User: The target is an ABM domain-containing protein from Aquimarina.

Target sequence: MNKLILVIMVNLLFNCTTKPDQNNSSMKTTPKVVEVVLFEAYPGYSKEDVKTALASLNDIVKLYHGFVERTTASNGDGKYVDIVYWNDMKSAKAAAEDLTKNQDAAAVFNIIKPESIQMYHFDAFNQFEE

Starting minibinder: MDWRAELFEMFARNFREALEELRNVDPSDEAKARQLVNFAKMYLGFMKSAVRESEGSPDFEEMKEEYQRFIREFEEALEEFERRQQ

Here is the predicted structure of the unmutated complex.
Amino acid sequence: MNKLILVIMVNLLFNCTTKPDQNNSSMKTTPKVVEVVLFEAYPGYSKEDVKTALASLNDIVKLYHGFVERTTASNGDGKYVDIVYWNDMKSAKAAAEDLTKNQDAAAVFNIIKPESIQMYHFDAFNQFEE
Amino acid sequence: MDWRAELFEMFARNFREALEELRNVDPSDEAKARQLVNFAKMYLGFMKSAVRESEGSPDFEEMKEEYQRFIREFEEALEEFERRQQ
């Protein structure tokens, strides 16, 4: 009669091993390299023309090996950022070499003030989305 | 090899190639000449950026001096070319 009560209590003591695990997403969604390019556009180009030209690179950049994601942004005052997420530094370097020689990207490179260029590469260690 | 040094040297090769193409461009193709000058200036921009980024590198002192010398030589070569176009 009272023997079944003891069995239930023992089973509850092992629930400390149950832990929600979300690390699958972090391994797949965390690129190893974040490439950041800051630059200014020449004043003769409209904001809309600059945005259109930068967005046109999506069709080229997305085809490079190791490409993960790209985001371009503006401060509204002639300063721009182009952020690209790569699987590794080797992929980022190979893409930079090809893109900066690519004639289909020439119109975009005419827009950028060369002296304004700041290019950085970071090791990614965290990416959070809700 | 430091990947920052690899980036610099890659853009340096691209600059030398652009300058060589400029020497061979058809004189009547002014649009191509302007494009190549703009590419050369972009490569210099990336090289200068690579030097700034390398300030945290273990090889910073040695890499900084050598690469700054290359940048000066490349700037002089491009300026000389542009003067001849006047």
């Amino acid at each position: 009669m009272n023997k079944l009560i003891l069995v239930i209590m023992v089973n509850l003591l092992f629930n400390c091993t149950t832990k929600p695990d979300q690390n699958n997403s972090s391994m797949k969604t965390t690129p190893k390299v974040v490439e950041v390019v800051l630059f200014e556009a020449y004043p003769g180009y409209s904001k809309e023309d600059v945005k259109t030209a930068l967005a046109s690179l999506n069709d080229i950049v997305k085809l490079y090996h190791g490409f993960v994601e790209r985001t371009t942004a503006s401060n509204g005052d002639g300063k721009y950022v182009d952020i690209v997420y790569w699987n590794d530094m080797k992929s980022a370097k190979a893409a930079a070499e090809d893109l900066t020689k690519n004639q289909d990207a020439a119109a975009v490179f005419n827009i950028i003030k060369p002296e304004s260029i700041q290019m950085y590469h970071f090791d990614a260690f965290n990416q959070f989305e809700e | 090899m430091d990947w920052r040094a690899e980036l610099f040297e890659m853009f340096a090769r691209n600059f030398r190639e652009a300058l060589e193409e400029l020497r061979n461009v058809d004189p009547s193709d002014e649009a191509k000449a302007r494009q190549l000058v703009n590419f050369a200036k972009m490569y210099l921009g990336f090289m200068k950026s690579a030097v700034r980024e390398s300030e945290g590198s273990p090889d910073f002192e040695e890499m900084k001096e050598e690469y700054q010398r290359f940048i000066r030589e490349f700037e002089e070569a491009l300026e000389e070319f542009e003067r001849r176009q006047q």

Expert: All structures and outcomes here are computed, and none is measured.

User: The first candidate carries G45S. Does that edit make a better or a worse binder?

Expert: A better one, by prediction. Glycine, in the binder's second helix, only grazes the target's P114 and I117. Serine rests against I117 and hydrogen-bonds to the backbone of P114. Nearby, the binder's N38 trades its bond to the target's N110 for one to the F109 backbone. A small polar side chain probably fills a gap and anchors the helix. G45S is carried forward.

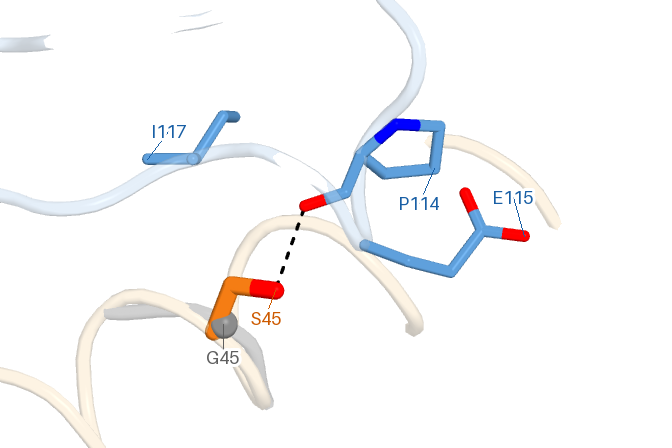
G45S near the target's P114, E115 and I117, with the old binder overlaid on the new pose; close-ups show the old side chain gray, the new one orange and target residues blue. In every panel, a dashed line is a polar contact in that particular model; the description keeps to bonds found in a majority of the models.

User: Suppose N38H is added. Does the binder become poorer?

Expert: No, it is predicted to improve. Asparagine, on the same helix, touches the target's P114 and bonds to the F109 backbone. Histidine keeps both contacts, adds a bond to the I112 backbone, and lies against Y42, F109 and N110. Its ring likely suits this spot by offering both a broad surface and polar nitrogens. N38H joins the best design so far.

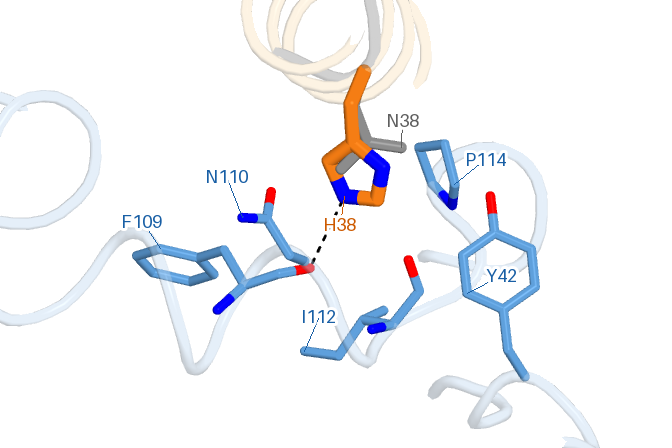
N38H among the target's Y42, F109, N110, I112 and P114, with the old binder overlaid.

User: If R52Q is the only difference from the best design so far, does binding stay the same?

Expert: Yes, modelled binding is about the same. Arginine, further along the second helix, brushes the target's Q118 and Y120, and glutamine brushes only Y120. The binder's E53 loses a hydrogen bond to the target's H121. Such light contact suggests the positive charge contributes little. R52 stays.

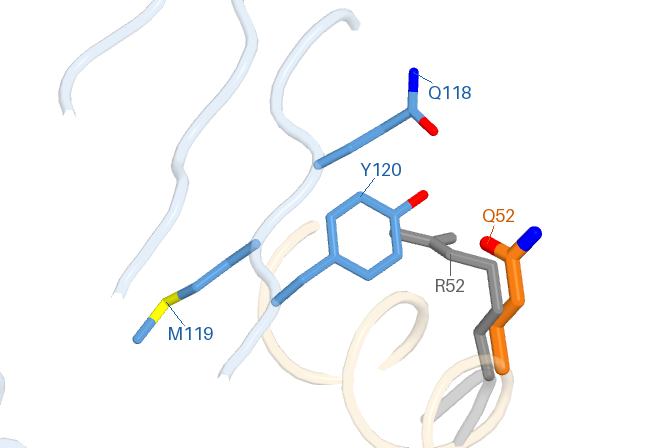
R52Q beside the target's Q118, M119 and Y120.

User: Is swapping in F39Y an upgrade?

Expert: No, the prediction is more of a wash. In the second helix, phenylalanine sits against the target's A106 and F109. Tyrosine does too and also reaches T100, but its hydroxyl gains no hydrogen bond with the target, which may be why nothing improves. F39 stays.

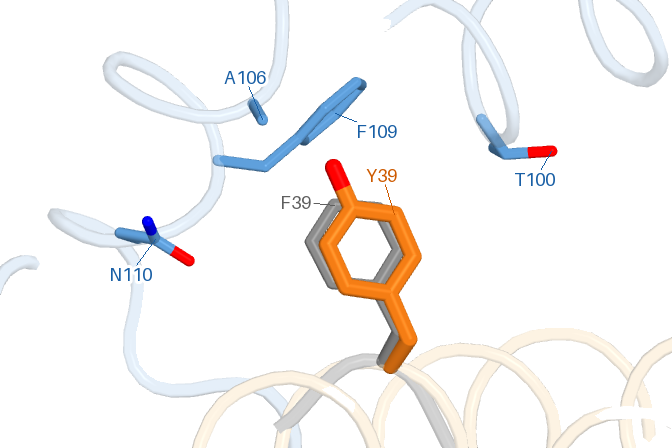
F39Y near the target's T100, A106, F109 and N110.

User: Does M10I make the next candidate better or worse?

Expert: Neither; it is predicted to stay comparable. Methionine, in the binder's first helix, lies across the target's K93, A96 and E97. The shorter, branched isoleucine reaches only E97, while the binder's Y43 gains contact with the target's T100. The extra reach of methionine seems dispensable, but the edit is not kept.

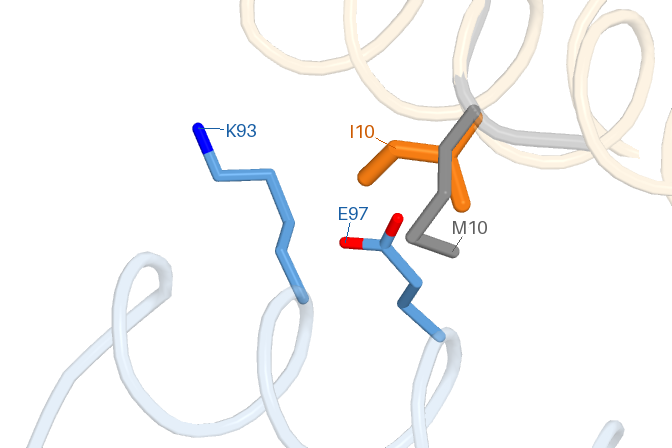
M10I beside the target's K93 and E97, with the old binder overlaid.

User: With F46M present, is the binder poorer?

Expert: No, it is expected to bind about as well. The second helix's phenylalanine meets the target's I117 and M119, whereas methionine meets T100 and I117. A flexible hydrophobic chain can apparently stand in for the ring on this largely nonpolar patch. F46 stays.

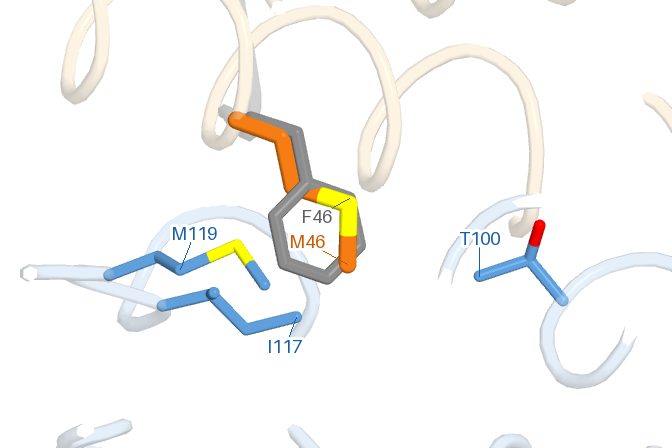
F46M among the target's T100, I117 and M119.

User: Does binding remain the same with M1Q?

Expert: Yes, according to the prediction. The binder's first residue sits in a loop ahead of the first helix, and neither methionine nor glutamine makes lasting contact with the target. The edit is left out.

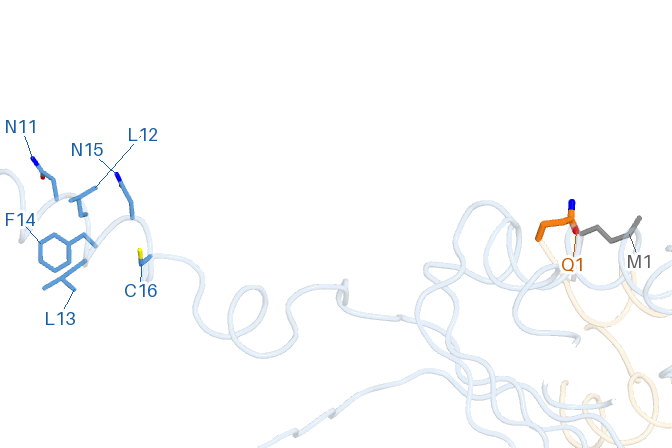
M1Q with the target's N11, L12, L13, F14, N15 and C16.

User: Suppose F39R is swapped in. Is that an upgrade?

Expert: No, it is computed to be roughly even. Arginine gives up phenylalanine's contacts with the target's A106 and F109 and only skims T100 and K101. The binder's Q35 picks up contact with the target's A106 and a hydrogen bond to Q103, which may compensate, although a few other contacts fade. As with tyrosine, F39 proves replaceable without any gain, so it stays.

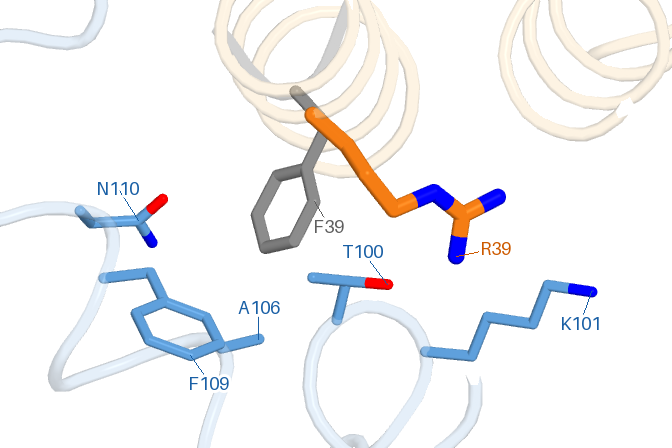
F39R near the target's T100, K101, A106, F109 and N110.

User: Is the candidate with E9D a better or a worse binder?

Expert: Neither, in the model. This edit shortens an acidic side chain in the first helix while keeping its charge. Neither version engages the target consistently, so there is probably little to gain or lose. E9 stays.

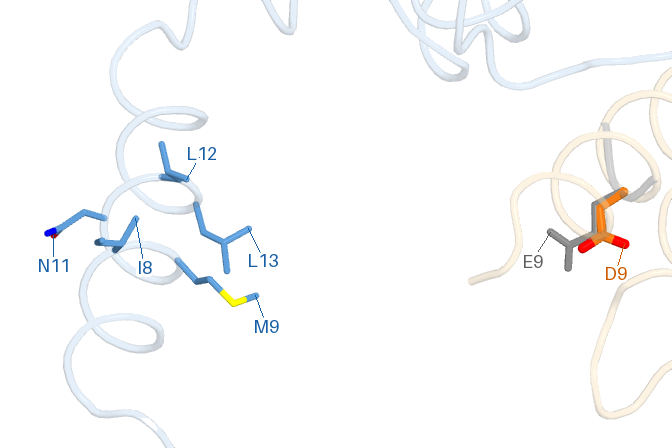
E9D with the target's I8, M9, N11, L12 and L13.

User: Would E53F make the binder poorer?

Expert: No, predicted binding is about as good as before. Glutamate, late in the second helix, touches the target's Y120 and hydrogen-bonds to both the backbone and side chain of H121. Phenylalanine cannot make those bonds, but it lies against Y120 and F122. Aromatic contact plausibly makes up for the lost polar ones. E53 stays.

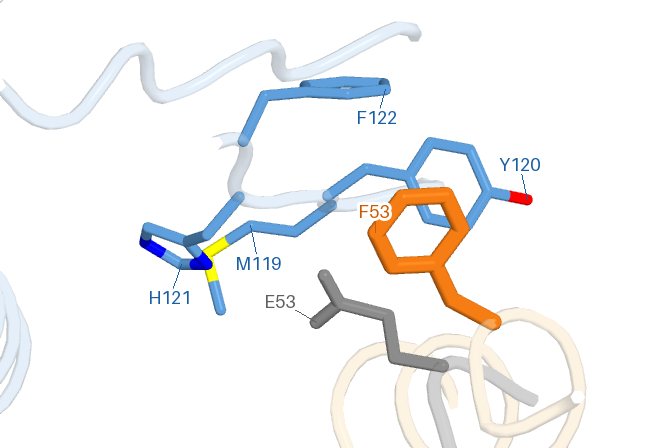
E53F beside the target's M119, Y120, H121 and F122.

User: If K41T is the only change to the best design so far, does binding remain the same?

Expert: No, it is predicted to increase. Lysine, in the second helix, touches only the target's P114, while threonine touches both P114 and E115. The binder's R52 gains a bond to the target's M119 backbone, though the binder's H38 loses its I112 bond and some contact with F109. Lysine forms no salt bridge with E115 here, and a compact side chain may simply fit this surface better. K41T is carried forward.

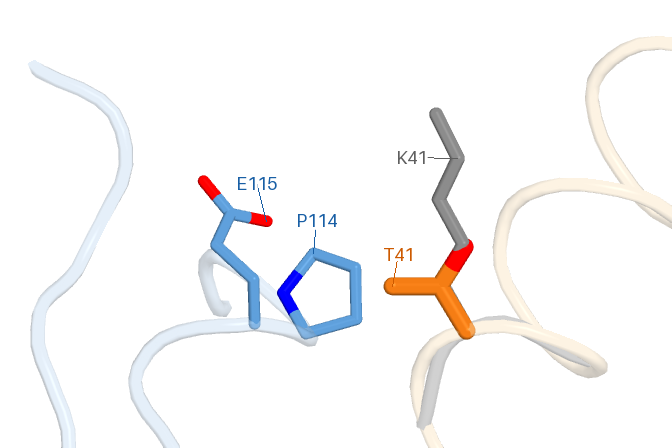
K41T beside the target's P114 and E115.

User: Is F46L an upgrade?

Expert: No, it is modelled as level. In the best design so far, phenylalanine touches the target's T100, I117 and M119, and leucine keeps the last two. The binder's N14 gains a hydrogen bond to T100, while its E17 loses a salt bridge to the target's K101. Together with methionine, this suggests that hydrophobic bulk serves here with or without a ring. F46 stays.

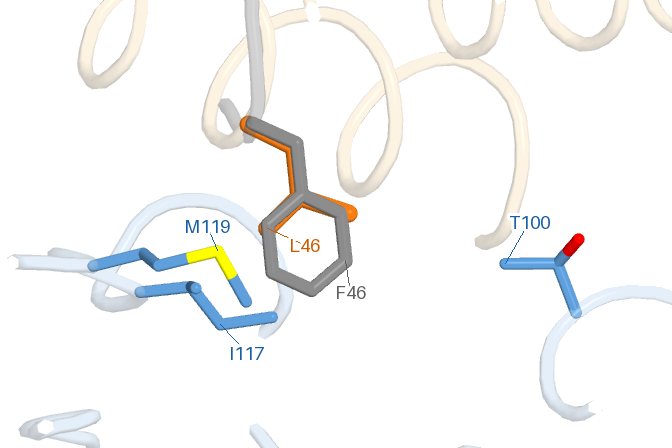
F46L among the target's T100, I117 and M119.

User: Does D59E make a better or a worse binder?

Expert: Neither; the predicted binding is comparable. This position lies in the binder's third helix, away from the interface, and neither aspartate nor the longer glutamate settles against the target. D59 stays.

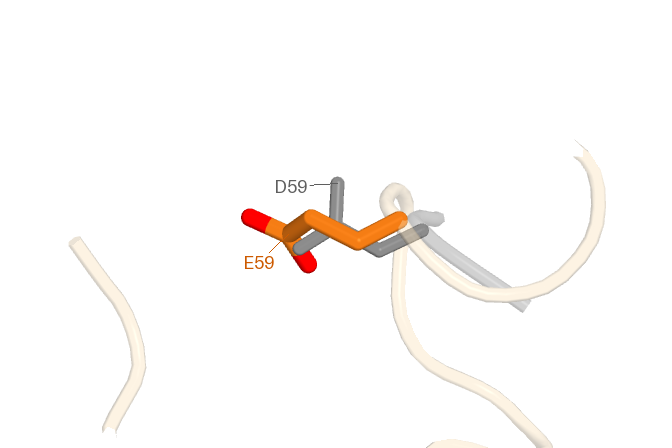
D59E, with no target residue close enough to be drawn.

User: Suppose a candidate carries F11L. Is it a poorer binder?

Expert: Yes, it is predicted to be poorer. Phenylalanine, in the first helix, lightly touches the target's A96, T100 and M119, and leucine holds none of them. The binder's E6, L7 and M10 also lose contacts with the target's K93, M89 and A96, respectively, although a few contacts form elsewhere. The ring's own contacts seem too light to explain the drop, so it may help position the first helix. F11 stays.

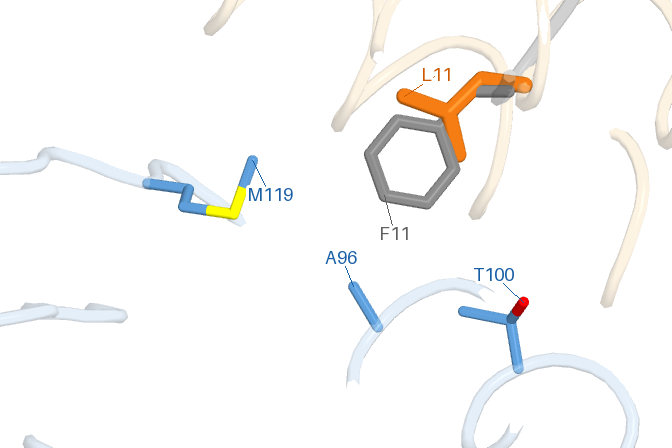
F11L near the target's A96, T100 and M119.

User: With S49L as the only difference, does binding stay the same?

Expert: No, predicted binding falls sharply. Serine, in the second helix, sits against the target's strand at M119 and hydrogen-bonds to its backbone. Leucine touches I117, Q118 and M119 but loses that bond. The binder's L7, M10 and T41 also lose contacts with the target's M89, A96 and E115, respectively. The likely cause is a bulky side chain that both removes a polar anchor and crowds a close approach, unsettling both helices. S49 stays.

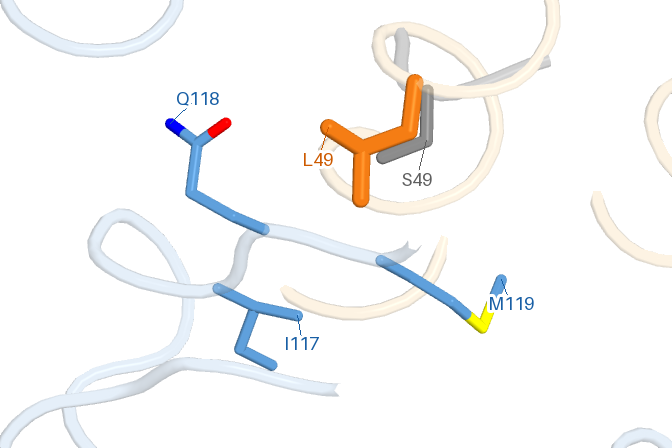
S49L against the target's I117, Q118 and M119, with the old binder overlaid.

User: Is swapping in W3S an upgrade?

Expert: No, it is a predicted downgrade. Tryptophan, near the start of the first helix, spans the target's M89 and H121, while serine reaches only M89. Contacts shift both ways elsewhere, including loss of the bond from the binder's R52 to the target's M119 backbone. Serine probably gives up the ring's contact without offering enough in return. W3 stays.

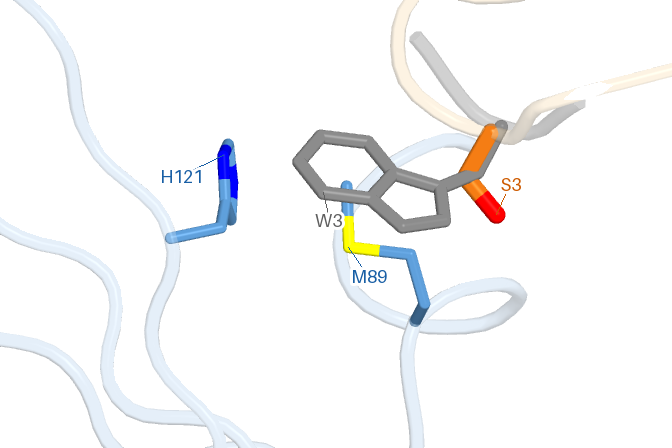
W3S beside the target's M89 and H121.

User: And does W3N make a better or a worse binder?

Expert: Neither; it is predicted to be comparable. Asparagine also keeps the target's M89 and loses H121, but it hydrogen-bonds to K93, and the binder's R4 bonds to the target's H121 backbone. These bonds, which do not appear with serine, may make up for the missing ring. The edit is not kept.

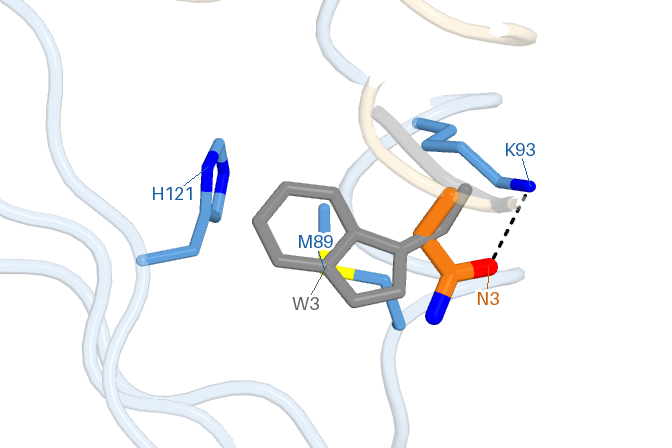
W3N near the target's M89, K93 and H121.

User: Which design comes out best overall?

Expert: The one combining G45S, N38H and K41T. It is predicted to bind far better than the starting design, and its modelled interface is confident.

Final sequence: MDWRAELFEMFARNFREALEELRNVDPSDEAKARQLVHFATMYLSFMKSAVRESEGSPDFEEMKEEYQRFIREFEEALEEFERRQQ

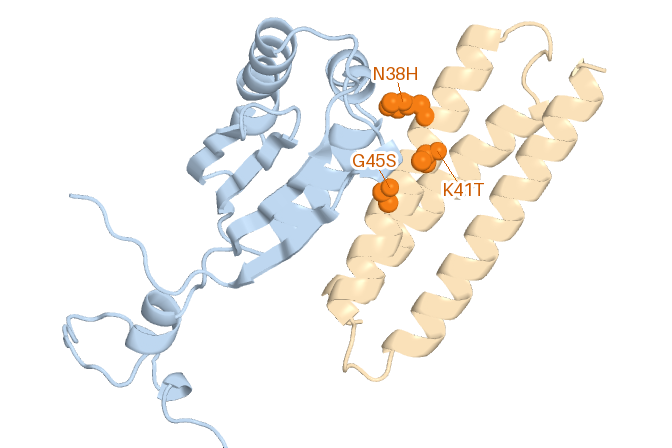
The final complex, with the target pale blue, the binder pale orange and side chains that differ from the start as orange spheres.

User: What does this target want from a binder?

Expert: The predictions favor a second helix lying close along the target's F109 to H121 stretch and bonding to its backbone. On the binder, that means a polar ring at 38, a compact threonine at 41, and small hydrogen-bonding serines at 45 and 49. Its M42 and F46 cover the target's T100 and I117, and position 46 accepts methionine or leucine too. Binder positions 39, 52 and 53 touch the target but tolerate quite different chemistry.

On the first helix, the predictions favor keeping phenylalanine at 11, with either tryptophan or a hydrogen-bonding asparagine at 3. The binder's L7 and M10 add nonpolar contact, and its E6, R13 and E17 pair with the target's K93, E97 and K101, though those salt bridges are not tested by direct edits.

The edits to avoid are leucine at 11, serine at 3 and, above all, a bulky nonpolar residue such as leucine at 49. Those at 1, 9 and 59, which lack lasting target contact, bring no predicted benefit.